# A nanobody at the surface of GrpE

The starting design was a nanobody modelled with all three of its binding loops, the CDRs, against GrpE from Eubacteriales. Residues are numbered sequentially along each chain, without an antibody numbering scheme.

Target sequence: MDIIGKWKVKQLNIPTLDGVIQCTPDNMPEGEIFEEFAPMANAIFEFTPEGSLDMLLSFSAEQLEDAAKHGERVRDGYFVAESKPWKEVDGKFYYLEDIEGEIMGGEIDPYFEIKVQPDGSLMYCMDMLLLERV

Starting nanobody: QVQLVESGGGLVQAGGSLRLSCAASGRTSSIILMGWFRQAPGKEREFVAVVYRILNIKDYAHSVKGRFTISRDNAKNTVYLQMNSLKPEDTAVYYCAVARLVGGSNEQLYWGQGTQVTVSS

This is the structural model for those sequences.
């Protein structure tokens, strides 16, 4: 499977202490916490051949110009909100989650699997985001 | 498969402060959500605060906003609840909870034993 390219969020799986709320970017529940998830729900995730996984946000031309003036990354008409290393090992895909602290207890592996679904979609972000090709 | 150890409860006068800690051990690498509930005698369990690991998104019950702060130390797999300006109505057993997802729909939830917070007037 070739993971390279742009992916959009098909579904969000939002865990809560009272269960999982499953929703789509176009049908998010009302509430302050769901408003905080909205930027991620509307993001594009791009796997680059250079080994980066970029979270791309759509901003207006004015917002992008302002971001660039302040040294933020802008490319292809998107604001690059986040960039993480990704890799393929033995046909499986992984991304590096920045785990803070130099003293890591136990056997903490900072790489998290991106799980390819039977239909070719991707389960990303510790199973919170189901992605499909743009 | 996840063990939770809570600490920091106790007796405090109204207006005082306490800091609760909850350390997670075992299979902790995929914990995505950490938080606190509380239960006062004769009352139903009440949501207090939650923090998402990946997004650092935080949410609070209305009754504690501005007084309580949730934070986490990913290196220690520990979540904290800083409780300031405590009131007698904050008296409860406070429970730490953590969650992970499997396959997007299966939530595995783990609870601590609870720690008593008593706020005297």
């Amino acid at each position: 499977m070739d993971i390279i390219g742009k992916w959009k969020v098909k579904q969000l799986n939002i865990p809560t202490l009272d269960g999982v709320i499953q929703c789509t970017p176009d049908n998010m529940p009302e509430g302050e916490i769901f408003e905080e998830f909205a930027p991620m729900a509307n993001a594009i995730f791009e796997f680059t051949p250079e080994g980066s996984l970029d979270m791309l946000l759509s901003f207006s031309a004015e917002q992008l110009e302002d971001a660039a003036k302040h040294g933020e990354r802008v490319r292809d008409g998107y604001f690059v909100a986040e960039s993480k290393p990704w890799k393929e090992v033995d046909g499986k895909f992984y991304y590096l989650e920045d785990i803070e602290g130099e003293i890591m207890g136990g056997e903490i592996d900072p790489y998290f699997e991106i799980k390819v679904q039977p239909d070719g979609s991707l389960m990303y972000c510790m199973d919170m985001l189901l992605l499909e090709r743009v | 498969q996840v063990q939770l150890v809570e600490s920091g409860g106790g007796l405090v006068q109204a207006g005082g402060s306490l800091r609760l800690s909850c350390a997670a051990s075992g299979r902790t690498s995929s914990i995505i959500l950490m938080g606190w509930f509380r239960q006062a005698p004769g009352k139903e369990r009440e949501f207090v605060a939650v923090v998402y690991r990946i997004l650092n998104i935080k949410d609070y019950a209305h009754s504690v906003k501005g007084r309580f702060t949730i934070s986490r130390d990913n290196a220690k797999n520990t979540v904290y609840l800083q409780m300031n300006s405590l009131k007698p109505e904050d008296t409860a057993v406070y429970y730490c909870a953590v969650a992970r997802l499997v396959g997007g729909s299966n939530e595995q939830l783990y609870w601590g034993q609870g720690t008593q917070v008593t706020v005297s007037s």

All structures and outcomes here were computed, and no affinity was measured.

The nanobody gathered around the target's Pro15, touching it with Ile32 and Leu33 of CDR1, Tyr52 of CDR2, and Leu101 and Glu107 of CDR3. CDR2 also rested against the helical target residues Ile33, Glu36, Phe37 and Met40, while the framework formed salt bridges to target Asp18 and Glu32. Each mutant was built on and compared with the incumbent, the best design so far.

## The loops around target Pro15

Computationally, the mutant carrying G104S, E107L and Q108K in CDR3 bound far less favorably than the incumbent. The binder's Glu107 had hydrogen-bonded to the backbone of target Thr16 and Gly19, which leucine cannot do. Ser104 kept the backbone bond to target Gln22, and Lys108 made no lasting contact. The binder's Leu101 also lost several partners, so the cost could not be assigned to one mutation.

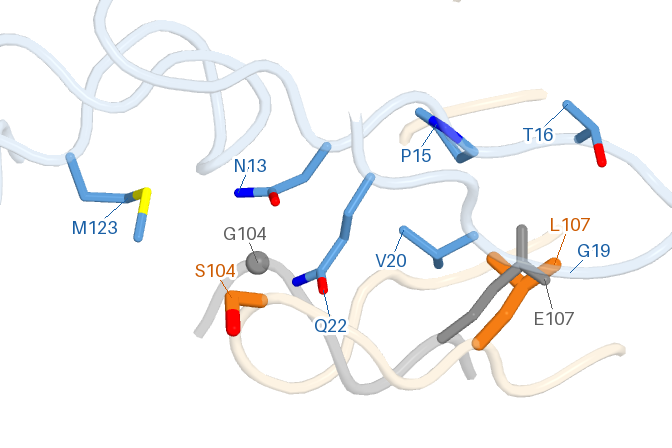
E107L and G104S near target Thr16, Gly19 and Gln22, with old side chains gray, new ones orange and target residues blue. Here and below, any dashes link polar atoms that lie close in one sampled model; the discussion ignores those that don't recur across predictions.

The predicted verdict on S29N and I32F in CDR1, with R53S and I54P in CDR2, was greatly reduced binding. The two isoleucines had lain against target Met126 and its neighbors, but the mutant could not be placed reliably. Phenylalanine may have crowded that surface, or proline distorted the loop.

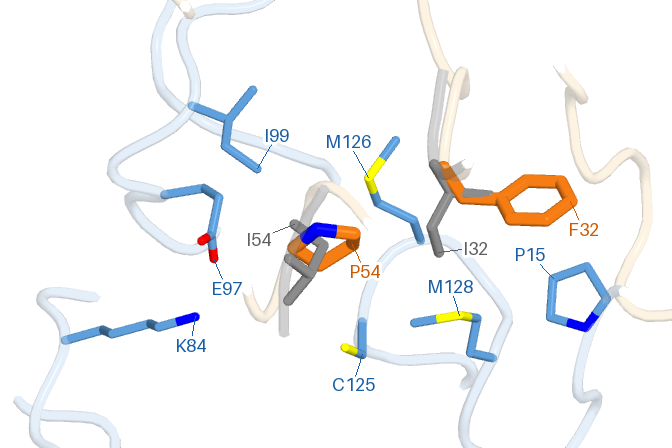
I54P and I32F near target Pro15, Glu97 and Met126.

For S29V, I54L, S105I and E107Y, spread over all three loops, the binding outlook was likely negative. The binder's Ile105 gained contact with target Asn13, and Tyr107 exchanged glutamate's hydrogen bonds for one to the backbone of target Met126. The nanobody shifted, however, and its Leu101 left target Asn13, Pro15 and Val20, perhaps outweighing those gains.

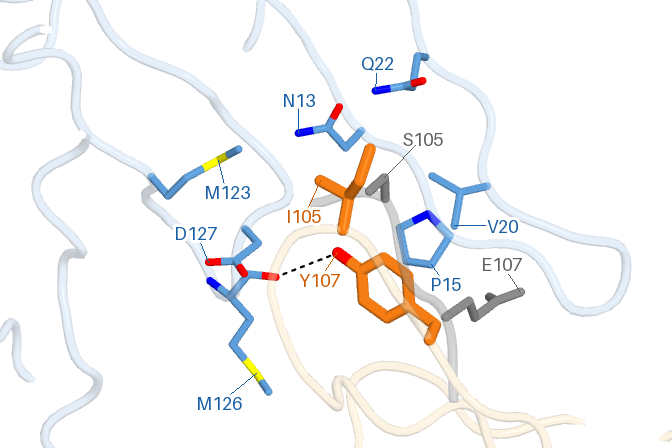
E107Y and S105I near target Asn13, Val20 and Met126.

L33F in CDR1, with Y52A and K58F in CDR2, was predicted to weaken binding sharply. No trustworthy arrangement emerged. The binder's Tyr52 had bridged target Pro15 and the helical Ile33 and Phe37, a gap alanine is too small to span. Phenylalanine also added bulk where Leu33 had met the target.

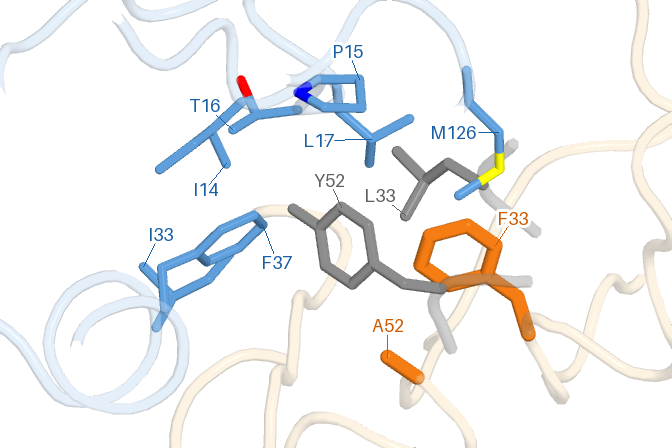
Y52A and L33F near target Pro15, Leu17 and Phe37.

According to the prediction, the variant with G35V in CDR1 and G103D and G104P in CDR3 bound worse than the incumbent. Val35 reached target Leu17 and Pro104 reached target Met123, but the backbone bond from binder position 103 to target Asp127 vanished. An aspartate placed beside another may have been repelled.

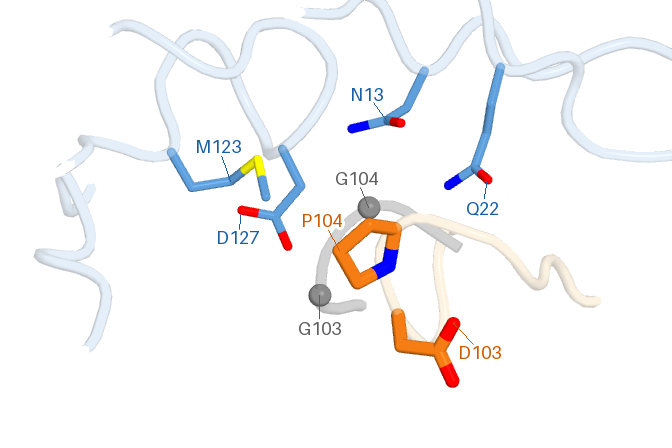
G104P and G103D near target Gln22, Met123 and Asp127.

In the model, the CDR1 mutant S29V, I32D and L33V bound less well than the incumbent. Val33 kept leucine's partners and Val29 settled against target Phe112, but Asp32 lost target Met126 and Met128, and the nanobody moved. A charge probably suited those methionines poorly, even though binder Arg53 gained a salt bridge to target Glu97.

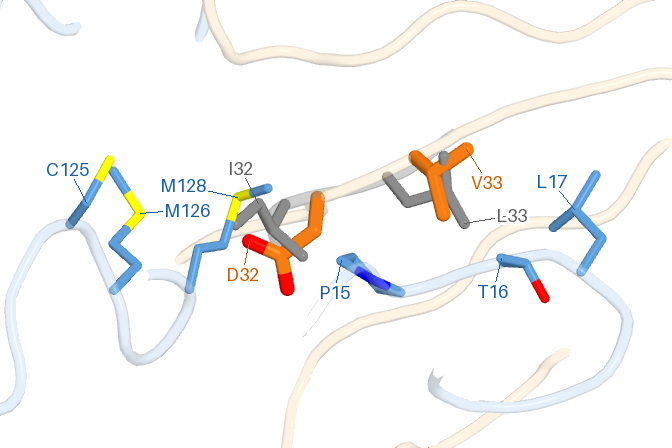
L33V and I32D near target Pro15, Met126 and Met128.

## CDR3 and the helical face

The computed verdict on S29H in CDR1, I54L and L55A in CDR2, and L101V in CDR3 was much poorer binding. The position of the nanobody became uncertain. Its Leu101 had reached from target Asn13 and Val20 to Met128, and its Leu55 had touched target Met40. Shortening both plausibly removed hydrophobic support.

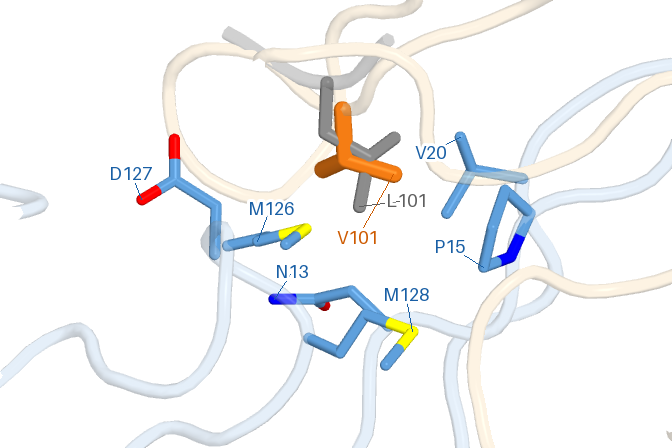
L101V near target Asn13, Pro15, Val20 and Met128.

The outlook for G103Y, G104L and S105V in CDR3 was strongly negative in the prediction. The two glycines had offered backbone hydrogen bonds to target Asp127 and Gln22. No dependable complex was found, possibly because three bulkier residues prevented that close approach.

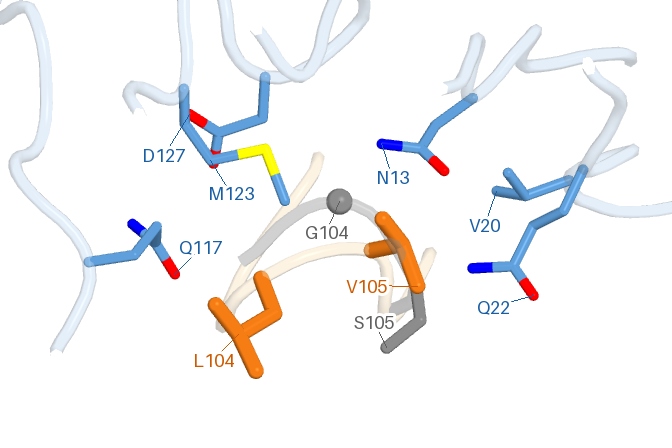
G104L and S105V near target Val20, Gln22 and Asp127.

S29R, Y52F and S105P, one in each loop, had essentially no effect on predicted binding and were not retained. Phe52 lost the hydrogen bond to the backbone of target Pro15 but kept most of the ring's contacts. Arg29 bonded to the backbone of target Asp109 and Tyr111, and Pro105 touched target Asn13. The tyrosine hydroxyl therefore seemed dispensable, although these gains may have masked its loss.

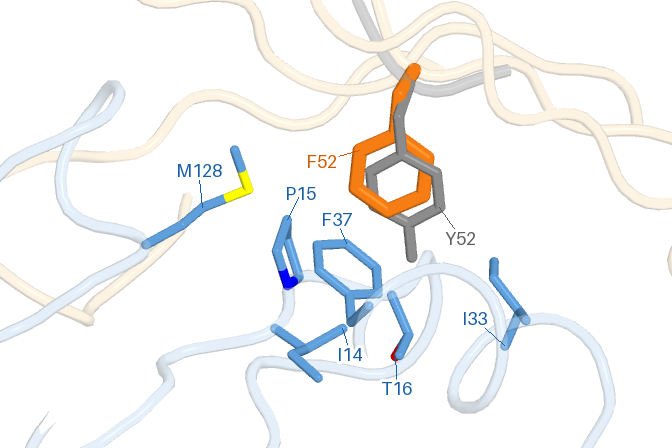
Y52F near target Pro15, Ile33 and Phe37.

The variant with I32W and L33R in CDR1 and Y52L and L55M in CDR2 was predicted to bind far worse than the incumbent. It had no convincing placement. Three binder residues touching target Pro15 had changed together, introducing bulk and charge and removing an aromatic ring, and any of these could have spoiled the fit.

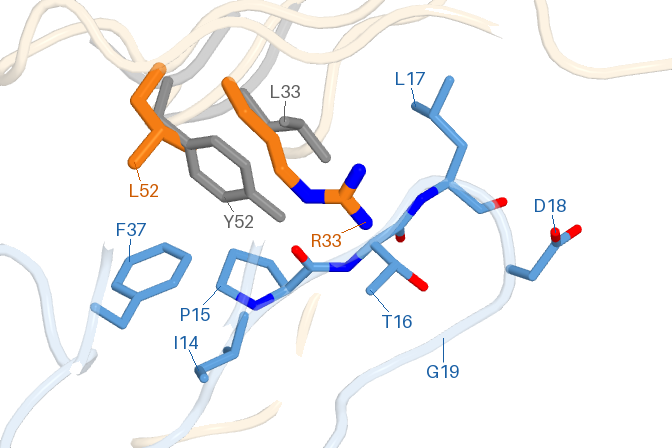
L33R and Y52L, laid onto the earlier design's pose, near target Pro15, Leu17 and Phe37.

Computationally, the binder carrying L33F, I57K and L101F, one per loop, compared very unfavorably with the incumbent. Its docking was unresolved. Lysine might have paired with target Glu36, but it replaced an isoleucine that also touched target Phe37, and the two rings may have been too large for the leucine sites beside target Pro15.

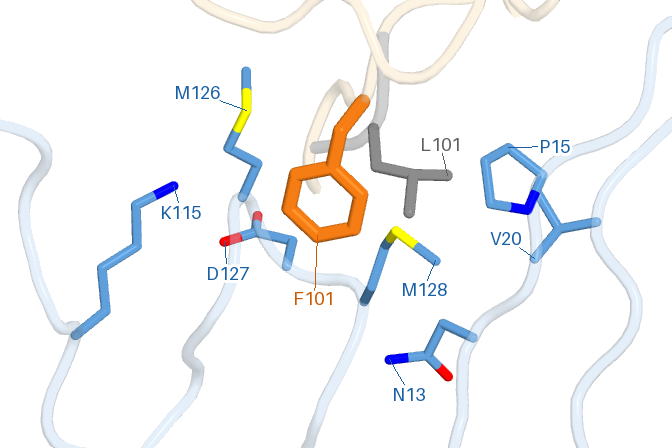
L101F, laid onto the earlier design's pose, near target Pro15, Val20 and Met128.

The model's verdict on L33K in CDR1, with I54L, L55N and D59V in CDR2, was severely reduced binding. D59V removed an acid lying close to target Glu32, which might seem helpful. Yet no credible complex formed, perhaps because polar side chains replaced the leucines facing target Leu17 and Met40.

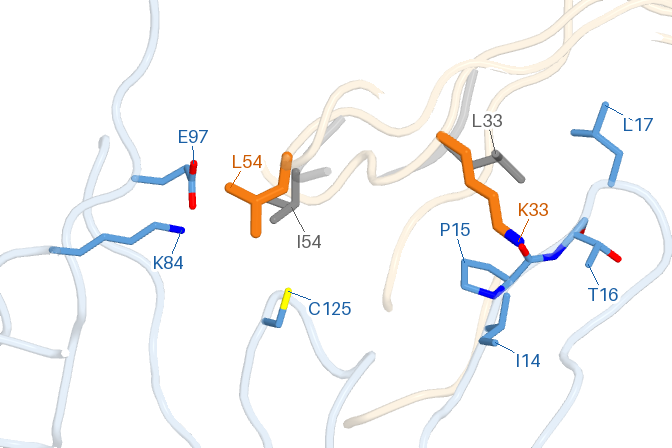
I54L and L33K, laid onto the earlier design's pose, near target Leu17, Glu97 and Cys125.

## Around target Met126 and Met104

For S30G and I32N in CDR1, R53W in CDR2 and G104S in CDR3, the binding outlook was likely positive, and this mutant became the incumbent. Asn32 stayed against target Pro15 and added a hydrogen bond to the backbone of target Met126. Its neutral amide may have suited this spot better than the earlier aspartate or large rings. Trp53 reached target Met104, whereas arginine had only grazed the target. Gly30 contributed little contact and Ser104 preserved the bond to target Gln22. No mutation could be credited alone.

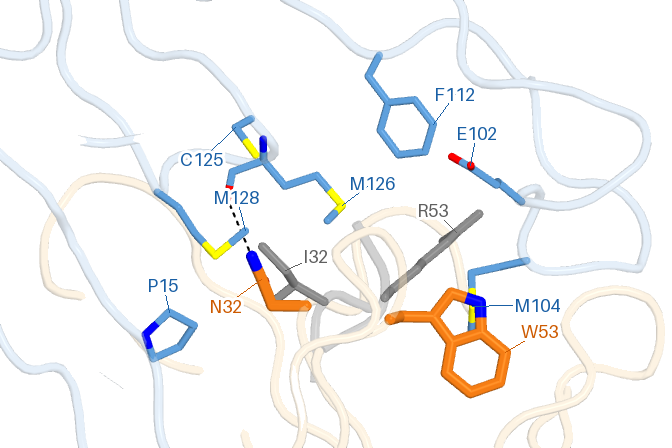
I32N and R53W near target Pro15, Met104 and Met126.

I57L in CDR2, with A97M, L101F and S104Y in CDR3, weakened predicted binding greatly. The model could not settle on a complex. All three CDR3 side chains grew, at sites facing target Leu17, Pro15 and Gln22, so crowding was a plausible cause.

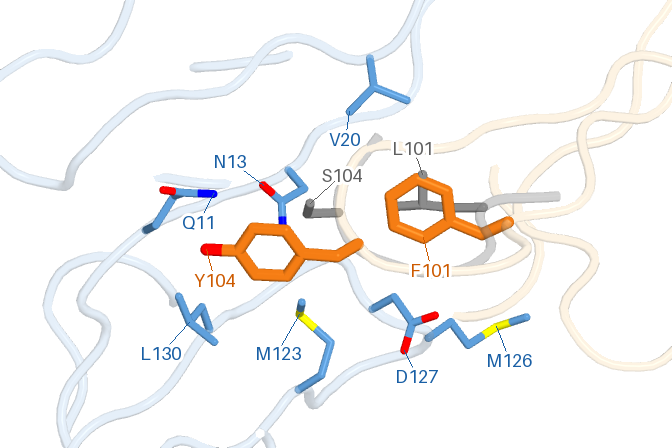
L101F and S104Y near target Asn13, Val20 and Asp127.

According to the prediction, the variant with N32F in CDR1, I54P in CDR2, and S104G and S105K in CDR3 bound far worse than the incumbent. Phenylalanine could not supply Asn32's side-chain hydrogen bonding, and proline constrained the loop facing target Glu97. As when these two residues were paired earlier, no reliable fit was found.

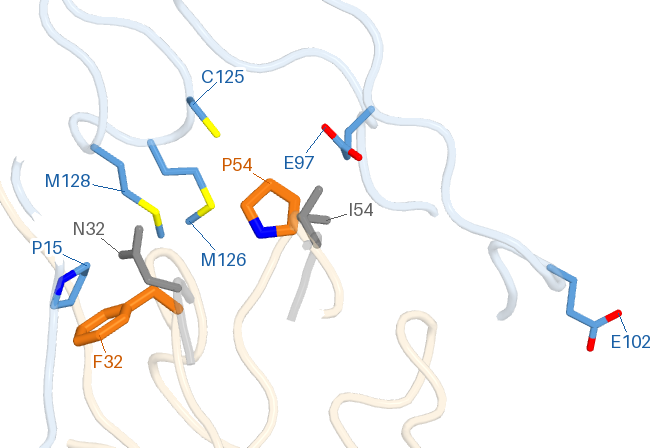
I54P and N32F near target Pro15, Glu97 and Met126.

In the calculation, the mutant with I31W in CDR1, L55M in CDR2 and A99V in CDR3 bound more favorably than the incumbent and replaced it. The new residues explained little: all three only brushed the target, and Met55 made less contact than leucine had. The benefit may have been indirect, since the binder's Trp53 now lay against target Glu97, Phe112 and Met126.

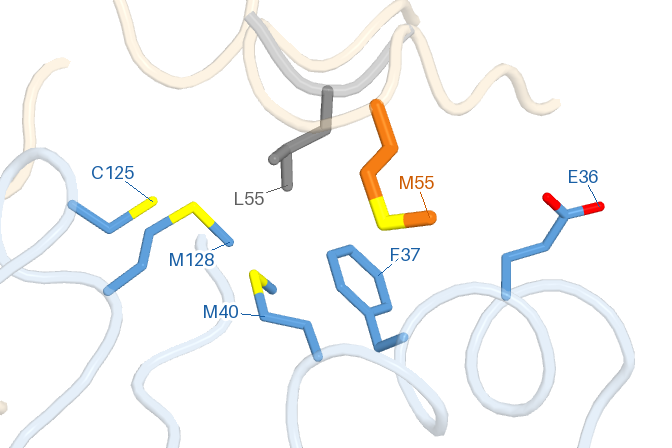
L55M near target Glu36, Phe37 and Met40.

The predicted verdict on G30S in CDR1, W53R in CDR2, and L101I and S104G in CDR3 was reduced binding. Ile101 and Gly104 kept their predecessors' contacts, and Ser30 remained peripheral. Arg53, however, retained only target Met126, giving up Glu97, Ile99 and Phe112. Losing tryptophan's broad ring was the likeliest cause, though it was not tested alone.

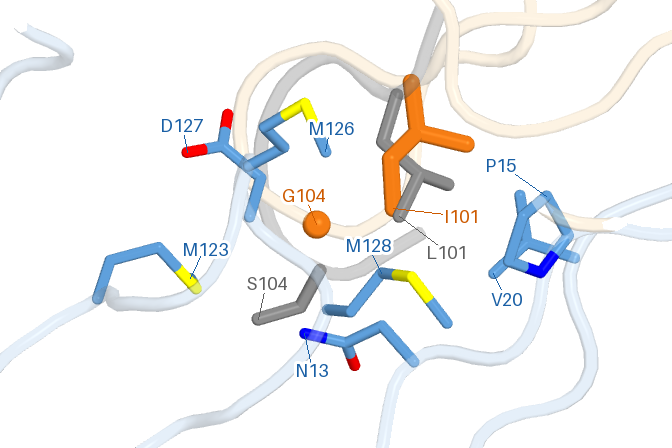
L101I and S104G near target Pro15, Val20 and Asp127.

## CDR3 beside target Leu17 and Asp18

The computed outlook for R100E, E107L and L109Q in CDR3 was positive, making this mutant the incumbent. Leu107 gave up a hydrogen bond to target Gly19 but lay along target Pro15, Asp18, Gly19 and Val20. Gln109 bonded to the backbone of target Leu17, which leucine had only skimmed, while position 100 stayed out of contact. The binder's Trp53 lost its recently gained partners as Trp31 reached target Met104. E107L had also appeared in the first mutant, so its value evidently could not be judged apart from its companions.

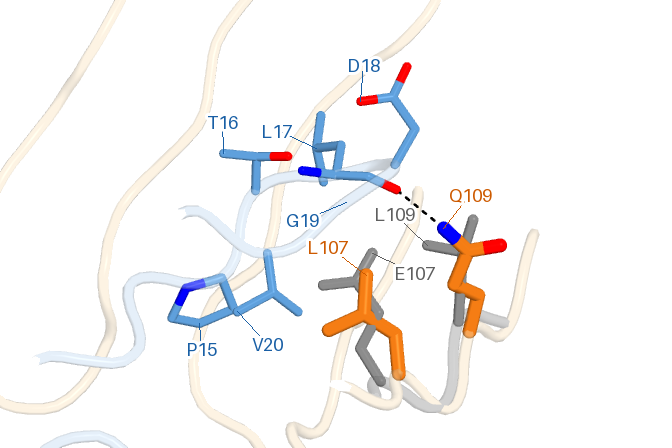
E107L and L109Q near target Leu17, Asp18 and Val20.

## The whole interface

This last mutant was the best overall, with a confidently modelled interface and far better predicted binding than the start. It carried S30G, I31W, I32N, R53W, L55M, A99V, R100E, G104S, E107L and L109Q.

Final nanobody: QVQLVESGGGLVQAGGSLRLSCAASGRTSGWNLMGWFRQAPGKEREFVAVVYWIMNIKDYAHSVKGRFTISRDNAKNTVYLQMNSLKPEDTAVYYCAVVELVGSSNLQQYWGQGTQVTVSS

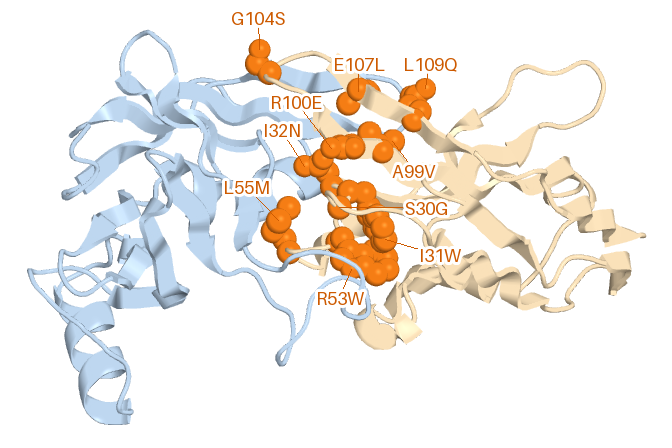
The final complex, with the target pale blue, the binder pale orange and side chains that differ from the start as orange spheres.

The predictions favored a hydrophobic core around target Pro15 and Leu17, with leucines at binder positions 33 and 101 and an aromatic ring at 52. Around it they favored neutral amides able to reach the target backbone, Asn32 to Met126 and Gln109 to Leu17, with Leu107 alongside. Small binder residues at 103 and 104 preserved bonds to target Asp127 and Gln22, while Met55 and Ile57 covered the helical face. At the target's Glu102 to Gly105 loop, the favored design offered Trp31, Trp53 and Ile54, with hydrogen bonds from framework Asn74 and Asn77.

The predictions disfavored designs with charges or large rings at binder positions 32 and 33, a nonaromatic residue at 52, proline at 54, a replacement for Leu101, or bulk at 103 and 104. Because the mutations always came in groups, these preferences remain inferences about individual positions.